# Fitting a minibinder to the TIR domain of TirS

How can a small protein cover exposed hydrophobic side chains when polar and charged groups lie right beside them? Burying a leucine is usually favorable, but burying an amide or a charge costs energy unless a new partner replaces the lost water. A largely helical site on the TIR domain of TirS, an NAD(+) hydrolase from Staphylococcus aureus, posed this problem for a 90-residue minibinder.

Target sequence: IEYDVFLSHSSLDKEDYVSKISEKLIEKGLKVFEDVKVFEIGKSQTETMNMGILNSRFVVVFLSPNFIESGWSRYEFLSFLNREINEEHVIILPIWHKVSVEDVRAYNPYLVDKYALNTSDFSIEEIVEKIYQVI

Starting binder: MSEAEQLAEEIIESTRRQLRKIEKEGVNSPYLKELKRKYEALLEVSEDIQEKLDSGEYDPEDPEVQDYIYEALLKGLMSIKNLKEEHRRQ

Modelled complex:
């Protein structure tokens, strides 16, 4: 396990929220795996996702409209779930951004029941602090 | 190798590890008996999927095959997750 957090996100959300979340987590001393920054060259999105799962203690998912359109394949989700079930230290933590319960349910009903942070309720700094408390 | 083949292989390997742990620890409680049974069921469906992908009976690009694989594996994984959650609450 090389990383504390795998930040699963759409590249379209990088500039507004994800880069800021990543930077602040790194400032707190956490090792962050970003699928775009670490494995951008020469690897498929699927290969990058699988390496993130296998090498990270926690998975933070930025659930946005962009992520719903181009994010996890169903099989990538099953890989997360399998690891979470078998590895007590792997936890999936969704961050909801500009999505409704209905949007999330249509995308992946399983994620509706996960404890999640919502950007409508918390600032970036508050979200980073809550992630840090869980890790 | 397709995404489906990679996933099946991953689940088979992790499930075999879990079954070995349960056997080494000894099946000495109703919880462990049920947990073993659920992992055995997941292994069986995962191996069947792998075999049919290897033989070409399942085309990994066929949407109906993709739907079946997703639902079958999700059902097995959730069955284990729910059992573990129920046990933790006791």

Every structure and every effect on binding described here was computed, not measured. In each round, a script made substitutions in the baseline, the best design up to that point.

## Around the target's Ile85 and Asn86

Round 1 put phenylalanine in place of the binder's Tyr58, a loop residue with no lasting target contact, and glycine in place of Lys81. That lysine, on helix 3, lay against the target's Ile85 and Tyr110, near the like charge of Lys114. The design ranked slightly lower and was set aside. Gly81 only grazed Ile85, so lost packing may have counted against it, though the loop change could also have contributed.

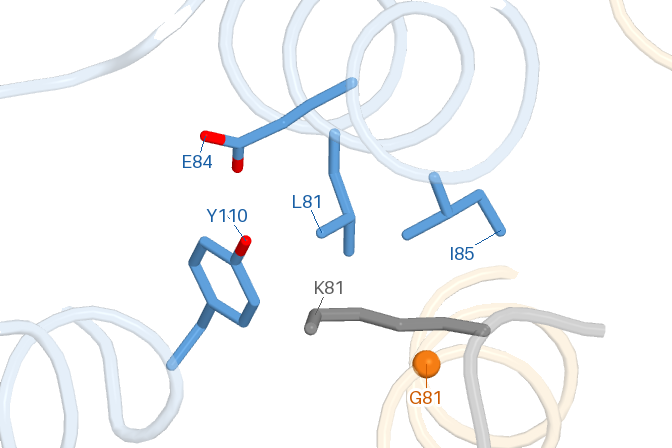
Glycine (orange) in place of the binder's Lys81 (gray), with target residues Leu81, Ile85 and Tyr110 in blue. In every panel, a dashed line is a polar contact in that particular model; the text goes by what most predictions agree on, which may be fewer bonds.

Round 2 paired glycine in place of Lys81 with methionine in place of Leu77, a helix 3 residue nestled among the target's Leu78, Leu81, Asn82 and Ile85. Predicted binding was slightly weaker, and the baseline stood. Methionine kept the leucine's partners, while glycine again gave up Tyr110, making the shared glycine a plausible but unproven cause.

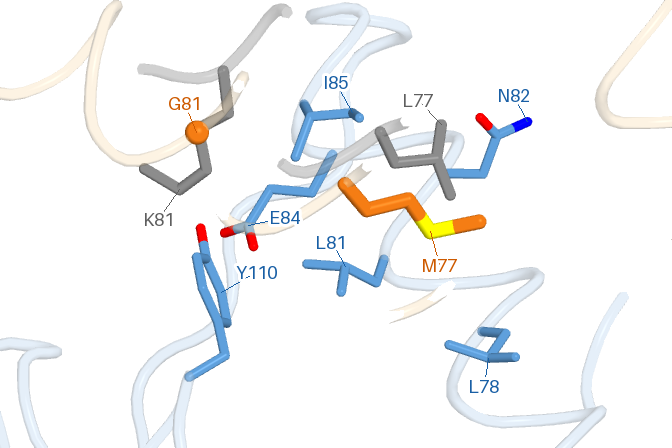
Methionine in place of Leu77 and glycine in place of Lys81, near the target's Leu78, Leu81, Asn82 and Ile85.

In round 3, methionine went in place of Gln18 on helix 1 and arginine in place of Tyr39 on helix 2. The glutamine had touched the target's Asn86, and the tyrosine had hydrogen-bonded to it. Predicted affinity hardly moved, so neither was kept. Both replacements preserved those interactions, which may explain the tie, although Arg39 also bonded to the backbone of the target's Ile85.

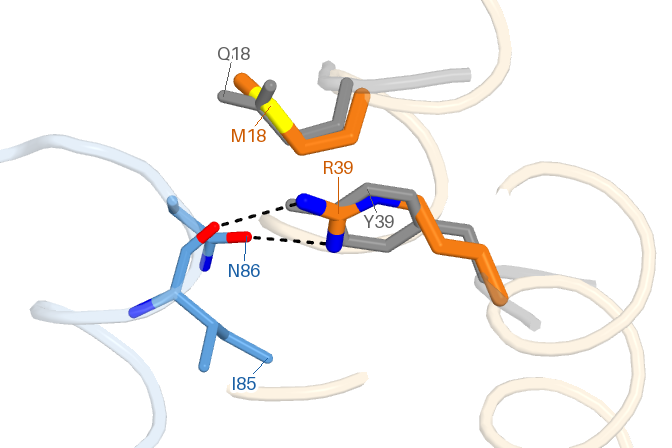
Arginine in place of Tyr39 and methionine in place of Gln18, beside the target's Ile85 and Asn86.

## Along the target helix from Arg74 to Asn86

Round 4 tried valine in place of Ala4 and histidine in place of Ile11, helix 1 residues that rested on the target's Tyr75 and Asn82, respectively. The design ranked about level with the baseline, which stayed. Both contacts survived and His11 also reached the target's Leu78, but packing lost elsewhere may have offset that gain.

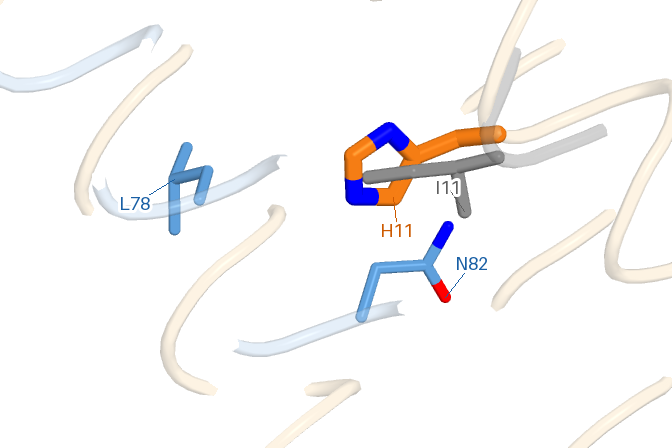
Histidine in place of Ile11, with the target's Leu78 and Asn82.

Round 5 introduced histidine in place of Gln18, which touched the target's Asn86, and valine in place of Lys81, which touched its Ile85 and Tyr110. Predicted affinity fell, and the pair was dropped. His18 extended to the target's Glu87, while Val81 traded Ile85 for the target's Leu81. The binder's Tyr39 also lost its hydrogen bond to Asn86, a possible cost that could not be assigned to either substitution.

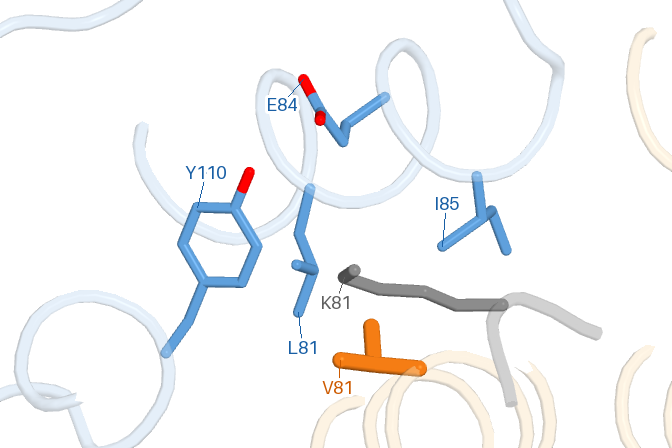
Valine in place of the binder's Lys81, near the target's Leu81, Ile85 and Tyr110.

Round 6 placed glutamate in place of Leu74 and methionine in place of Leu77, both on helix 3. Each leucine had leaned on the target's Leu78, with Leu77 also meeting its Leu81, Asn82 and Ile85. Predicted binding was stronger, and this became the baseline. Glu74 still touched Leu78 and added a salt bridge to the target's Arg74, while Met77 retained the leucine's contacts. Glutamate can pack with its carbon stem while pairing its charged tip, a plausible advantage here, though it was never tested alone.

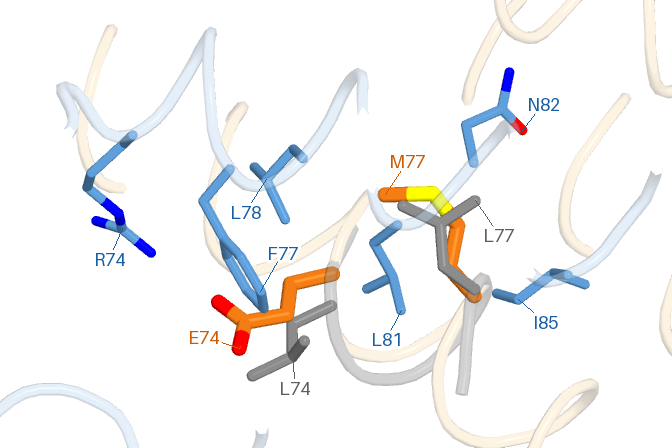
Methionine in place of Leu77 and glutamate in place of Leu74, facing the target's Arg74, Leu78, Leu81 and Ile85.

Round 7 combined methionine in place of Gln6 on helix 1 with glycine in place of Lys81. The glutamine had packed against and hydrogen-bonded to the target's Tyr75, and the lysine still met its Ile85 and Tyr110. Predicted affinity rose slightly, so both were carried forward. Met6 spanned the target's Thr46 and Tyr75, whereas Gly81 scarcely reached Ile85. Since this glycine had appeared in slightly weaker designs, its effect may have depended on context or been outweighed here.

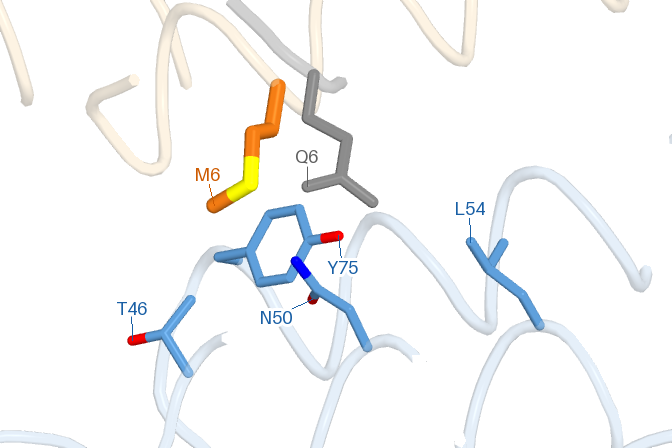
Methionine in place of Gln6, with the target's Thr46, Asn50, Leu54 and Tyr75.

Round 8 gave helix 3 phenylalanine in place of Met78, which contacted the target's Leu81 and Tyr110, and tryptophan in place of Ile80, which contacted its Ile85. The pair was computed to be unfavorable and was discarded. The rings held those partners, and Phe78 added the target's Phe77, but binder residues 6 and 10 lost contacts. The extra bulk may have shifted how helix 1 sat.

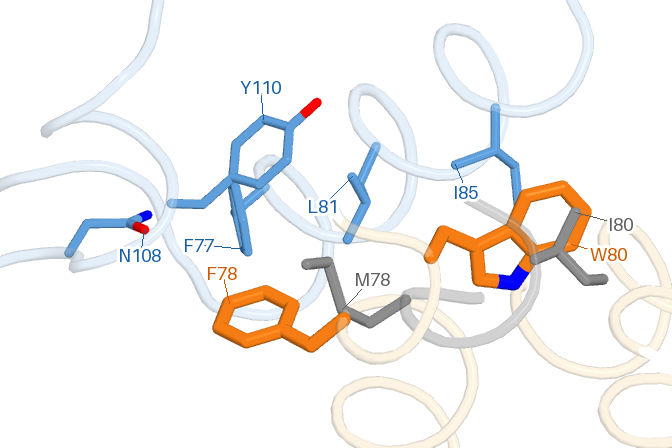
Phenylalanine in place of Met78 and tryptophan in place of Ile80, by the target's Phe77, Leu81, Ile85 and Tyr110.

## Helix 1 opposite the target's Tyr75 and Asn82

Round 9 brought serine in place of Met6, which lay on the target's Thr46 and Tyr75, and tyrosine in place of Ile11, which lay on its Asn82. Predicted binding was essentially unchanged, and the baseline held. Ser6 made only glancing contact, while Tyr11 packed against the target's Leu78 and Asn82 and hydrogen-bonded to the Leu78 backbone. The effects may have cancelled, or both may have been small.

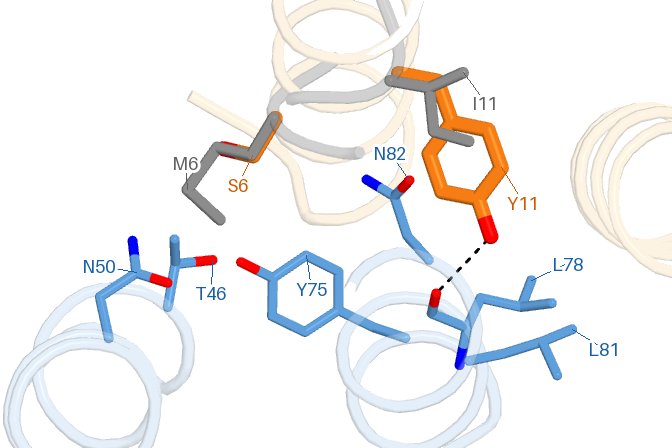
Tyrosine in place of Ile11 and serine in place of Met6, with the target's Thr46, Tyr75, Leu78 and Asn82.

Round 10 used glycine in place of Ser14, a helix 1 residue hydrogen-bonded to the target's Asn82 and Asn86, and histidine in place of Glu74, which in this baseline only packed against its Leu78. The ranking stayed about the same, and neither was adopted. His74 maintained that packing, suggesting that a negative charge there was not essential. Gly14 lost the hydrogen bonds, and the contacts did not explain why that cost so little.

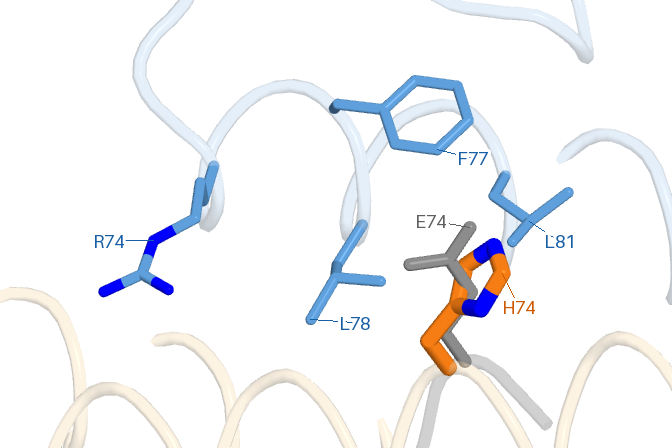
Histidine in place of the binder's Glu74, among the target's Arg74, Phe77, Leu78 and Leu81.

Round 11 shortened two helix 1 side chains, with aspartate in place of Glu10 and valine in place of Ile11. The glutamate had hydrogen-bonded to the target's Tyr75 and Ser79, and the isoleucine had touched its Asn82. Predicted affinity held steady, leaving the baseline as it was. Val11 nearly lost contact, while Asp10 bonded to the target's Asn50, perhaps compensating for its former partners.

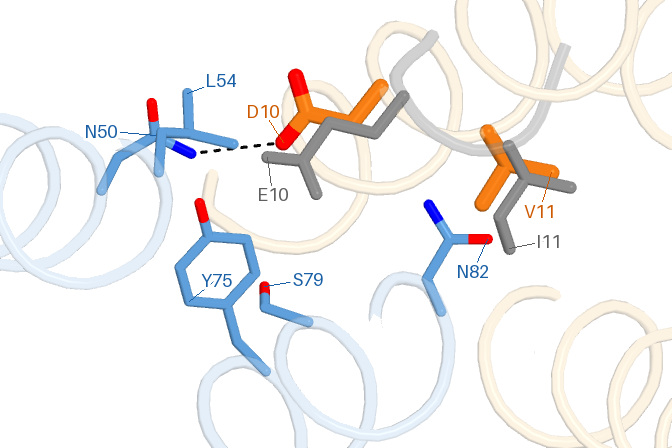
Aspartate in place of Glu10 and valine in place of Ile11, near the target's Asn50, Tyr75, Ser79 and Asn82.

Round 12 repeated valine in place of Ile11, next to the target's Asn82, alongside glutamate in place of Leu32, a helix 2 residue without a regular target partner. The pair was computed to be roughly neutral and was not retained. Glu32 found no partner either, and Val11 just brushed Asn82, suggesting that the isoleucine's packing contributed little.

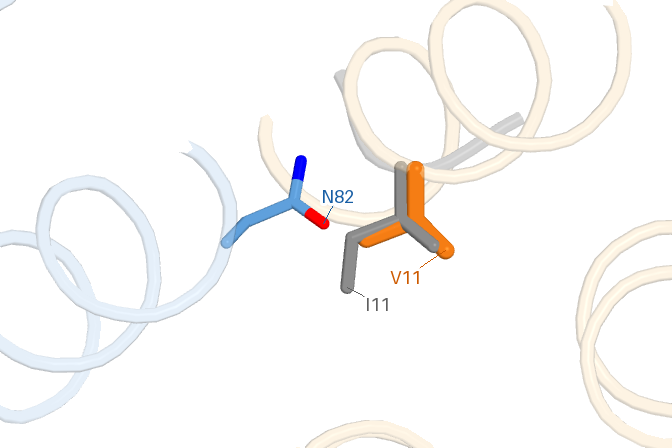
Valine in place of Ile11, opposite the target's Asn82.

## Helices 1 and 3 across the site

Round 13 tested glutamine in place of Glu10, which touched the target's Tyr75 and Ser79, and asparagine in place of Lys84, which reached from helix 3 to hydrogen-bond with the target's Ile85 backbone. Predicted affinity decreased slightly, so the baseline remained. Gln10 kept only the bond to Tyr75, and Asn84 seemed too short for the backbone bond. The salt bridge from the binder's Asp67 to the target's Arg74 also disappeared, and any of these losses could have mattered.

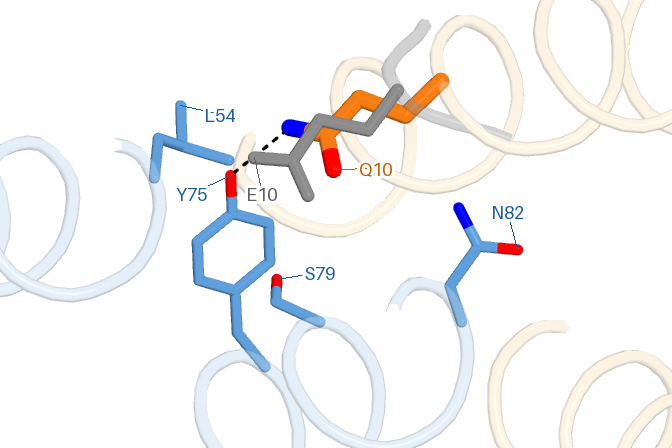
Glutamine in place of Glu10, with the target's Leu54, Tyr75, Ser79 and Asn82.

In round 14, valine in place of Ile11, the neighbor of the target's Asn82, came with isoleucine in place of the binder's Glu85, then without a stable contact on helix 3. Predicted binding was about as strong as before, and neither was kept. The new isoleucine stayed clear of the target and Val11 again skimmed Asn82, consistent with a tolerant position 11.

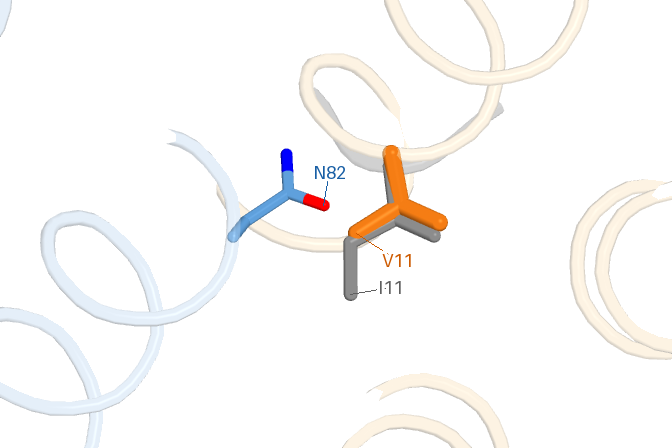
Valine in place of Ile11, shown with the target's Asn82.

Round 15 put glycine in place of Met6, which covered the target's Thr46 and Tyr75, and serine in place of Met77, which met its Leu78, Leu81, Asn82 and Ile85. Predicted affinity increased, and both entered the baseline. Gly6 had no persistent contact, and Ser77 touched only Leu81. Elsewhere, the binder's Ile11 reached the target's Leu78, and its Gln18 and Tyr39 bonded to the target backbone at Asn86 and Ile85. Smaller side chains may have let the helices settle differently, but those backbone bonds had also appeared in weaker designs, so the contacts did not fully explain the gain.

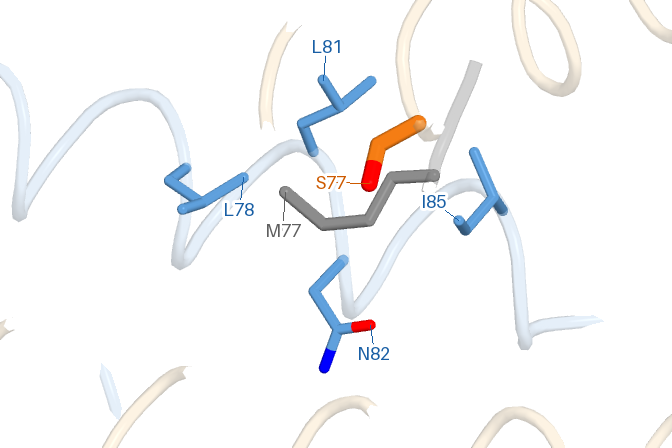
Serine in place of Met77, facing the target's Leu78, Leu81, Asn82 and Ile85.

## The whole interface

The round 15 design was the best overall and ranked far higher than the start, with a confidently predicted interface. It carried glycine in place of Gln6, glutamate in place of Leu74, serine in place of Leu77 and glycine in place of Lys81.

Final binder: MSEAEGLAEEIIESTRRQLRKIEKEGVNSPYLKELKRKYEALLEVSEDIQEKLDSGEYDPEDPEVQDYIYEALEKGSMSIGNLKEEHRRQ

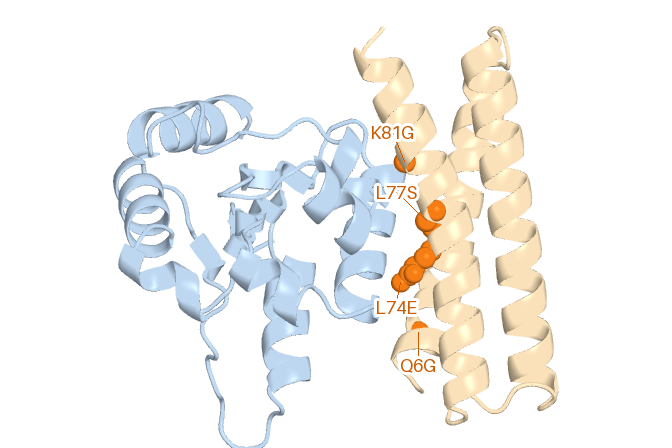
The final complex, with the target in pale blue, the binder in pale orange and side chains that differ from the start as orange spheres.

The predictions favored a binder that covered the target's hydrophobic strip with nonpolar and aromatic side chains. The binder's Leu7 and Tyr70 lay over the target's Tyr75 and Leu78, its Leu73 over Leu78, its Met78 over Phe77, Leu81 and Tyr110, and its Ile80 over Ile85. Positions 7, 70 and 73 were never varied, so their importance was inferred from contacts alone.

Around that strip, the favored design supplied polar partners. The binder's acidic Asp67 and Glu74 paired with the target's Arg74, its Lys21 with Glu88, and its Glu85 with Lys114. Binder residues Gln18, Tyr39 and Lys84 offered hydrogen bond donors long enough to reach the target backbone from Ile85 to Glu87.

The predictions also favored small residues at binder positions 6 and 77 when introduced together, and tolerated varied side chains at position 11. The combinations to avoid were large aromatics at 78 and 80, histidine at 18 with valine at 81 and, more mildly, glutamine at 10 with asparagine at 84. Glycine at 81 appeared in both slightly weaker and stronger designs, so the predictions supported it only in the company of the other retained substitutions.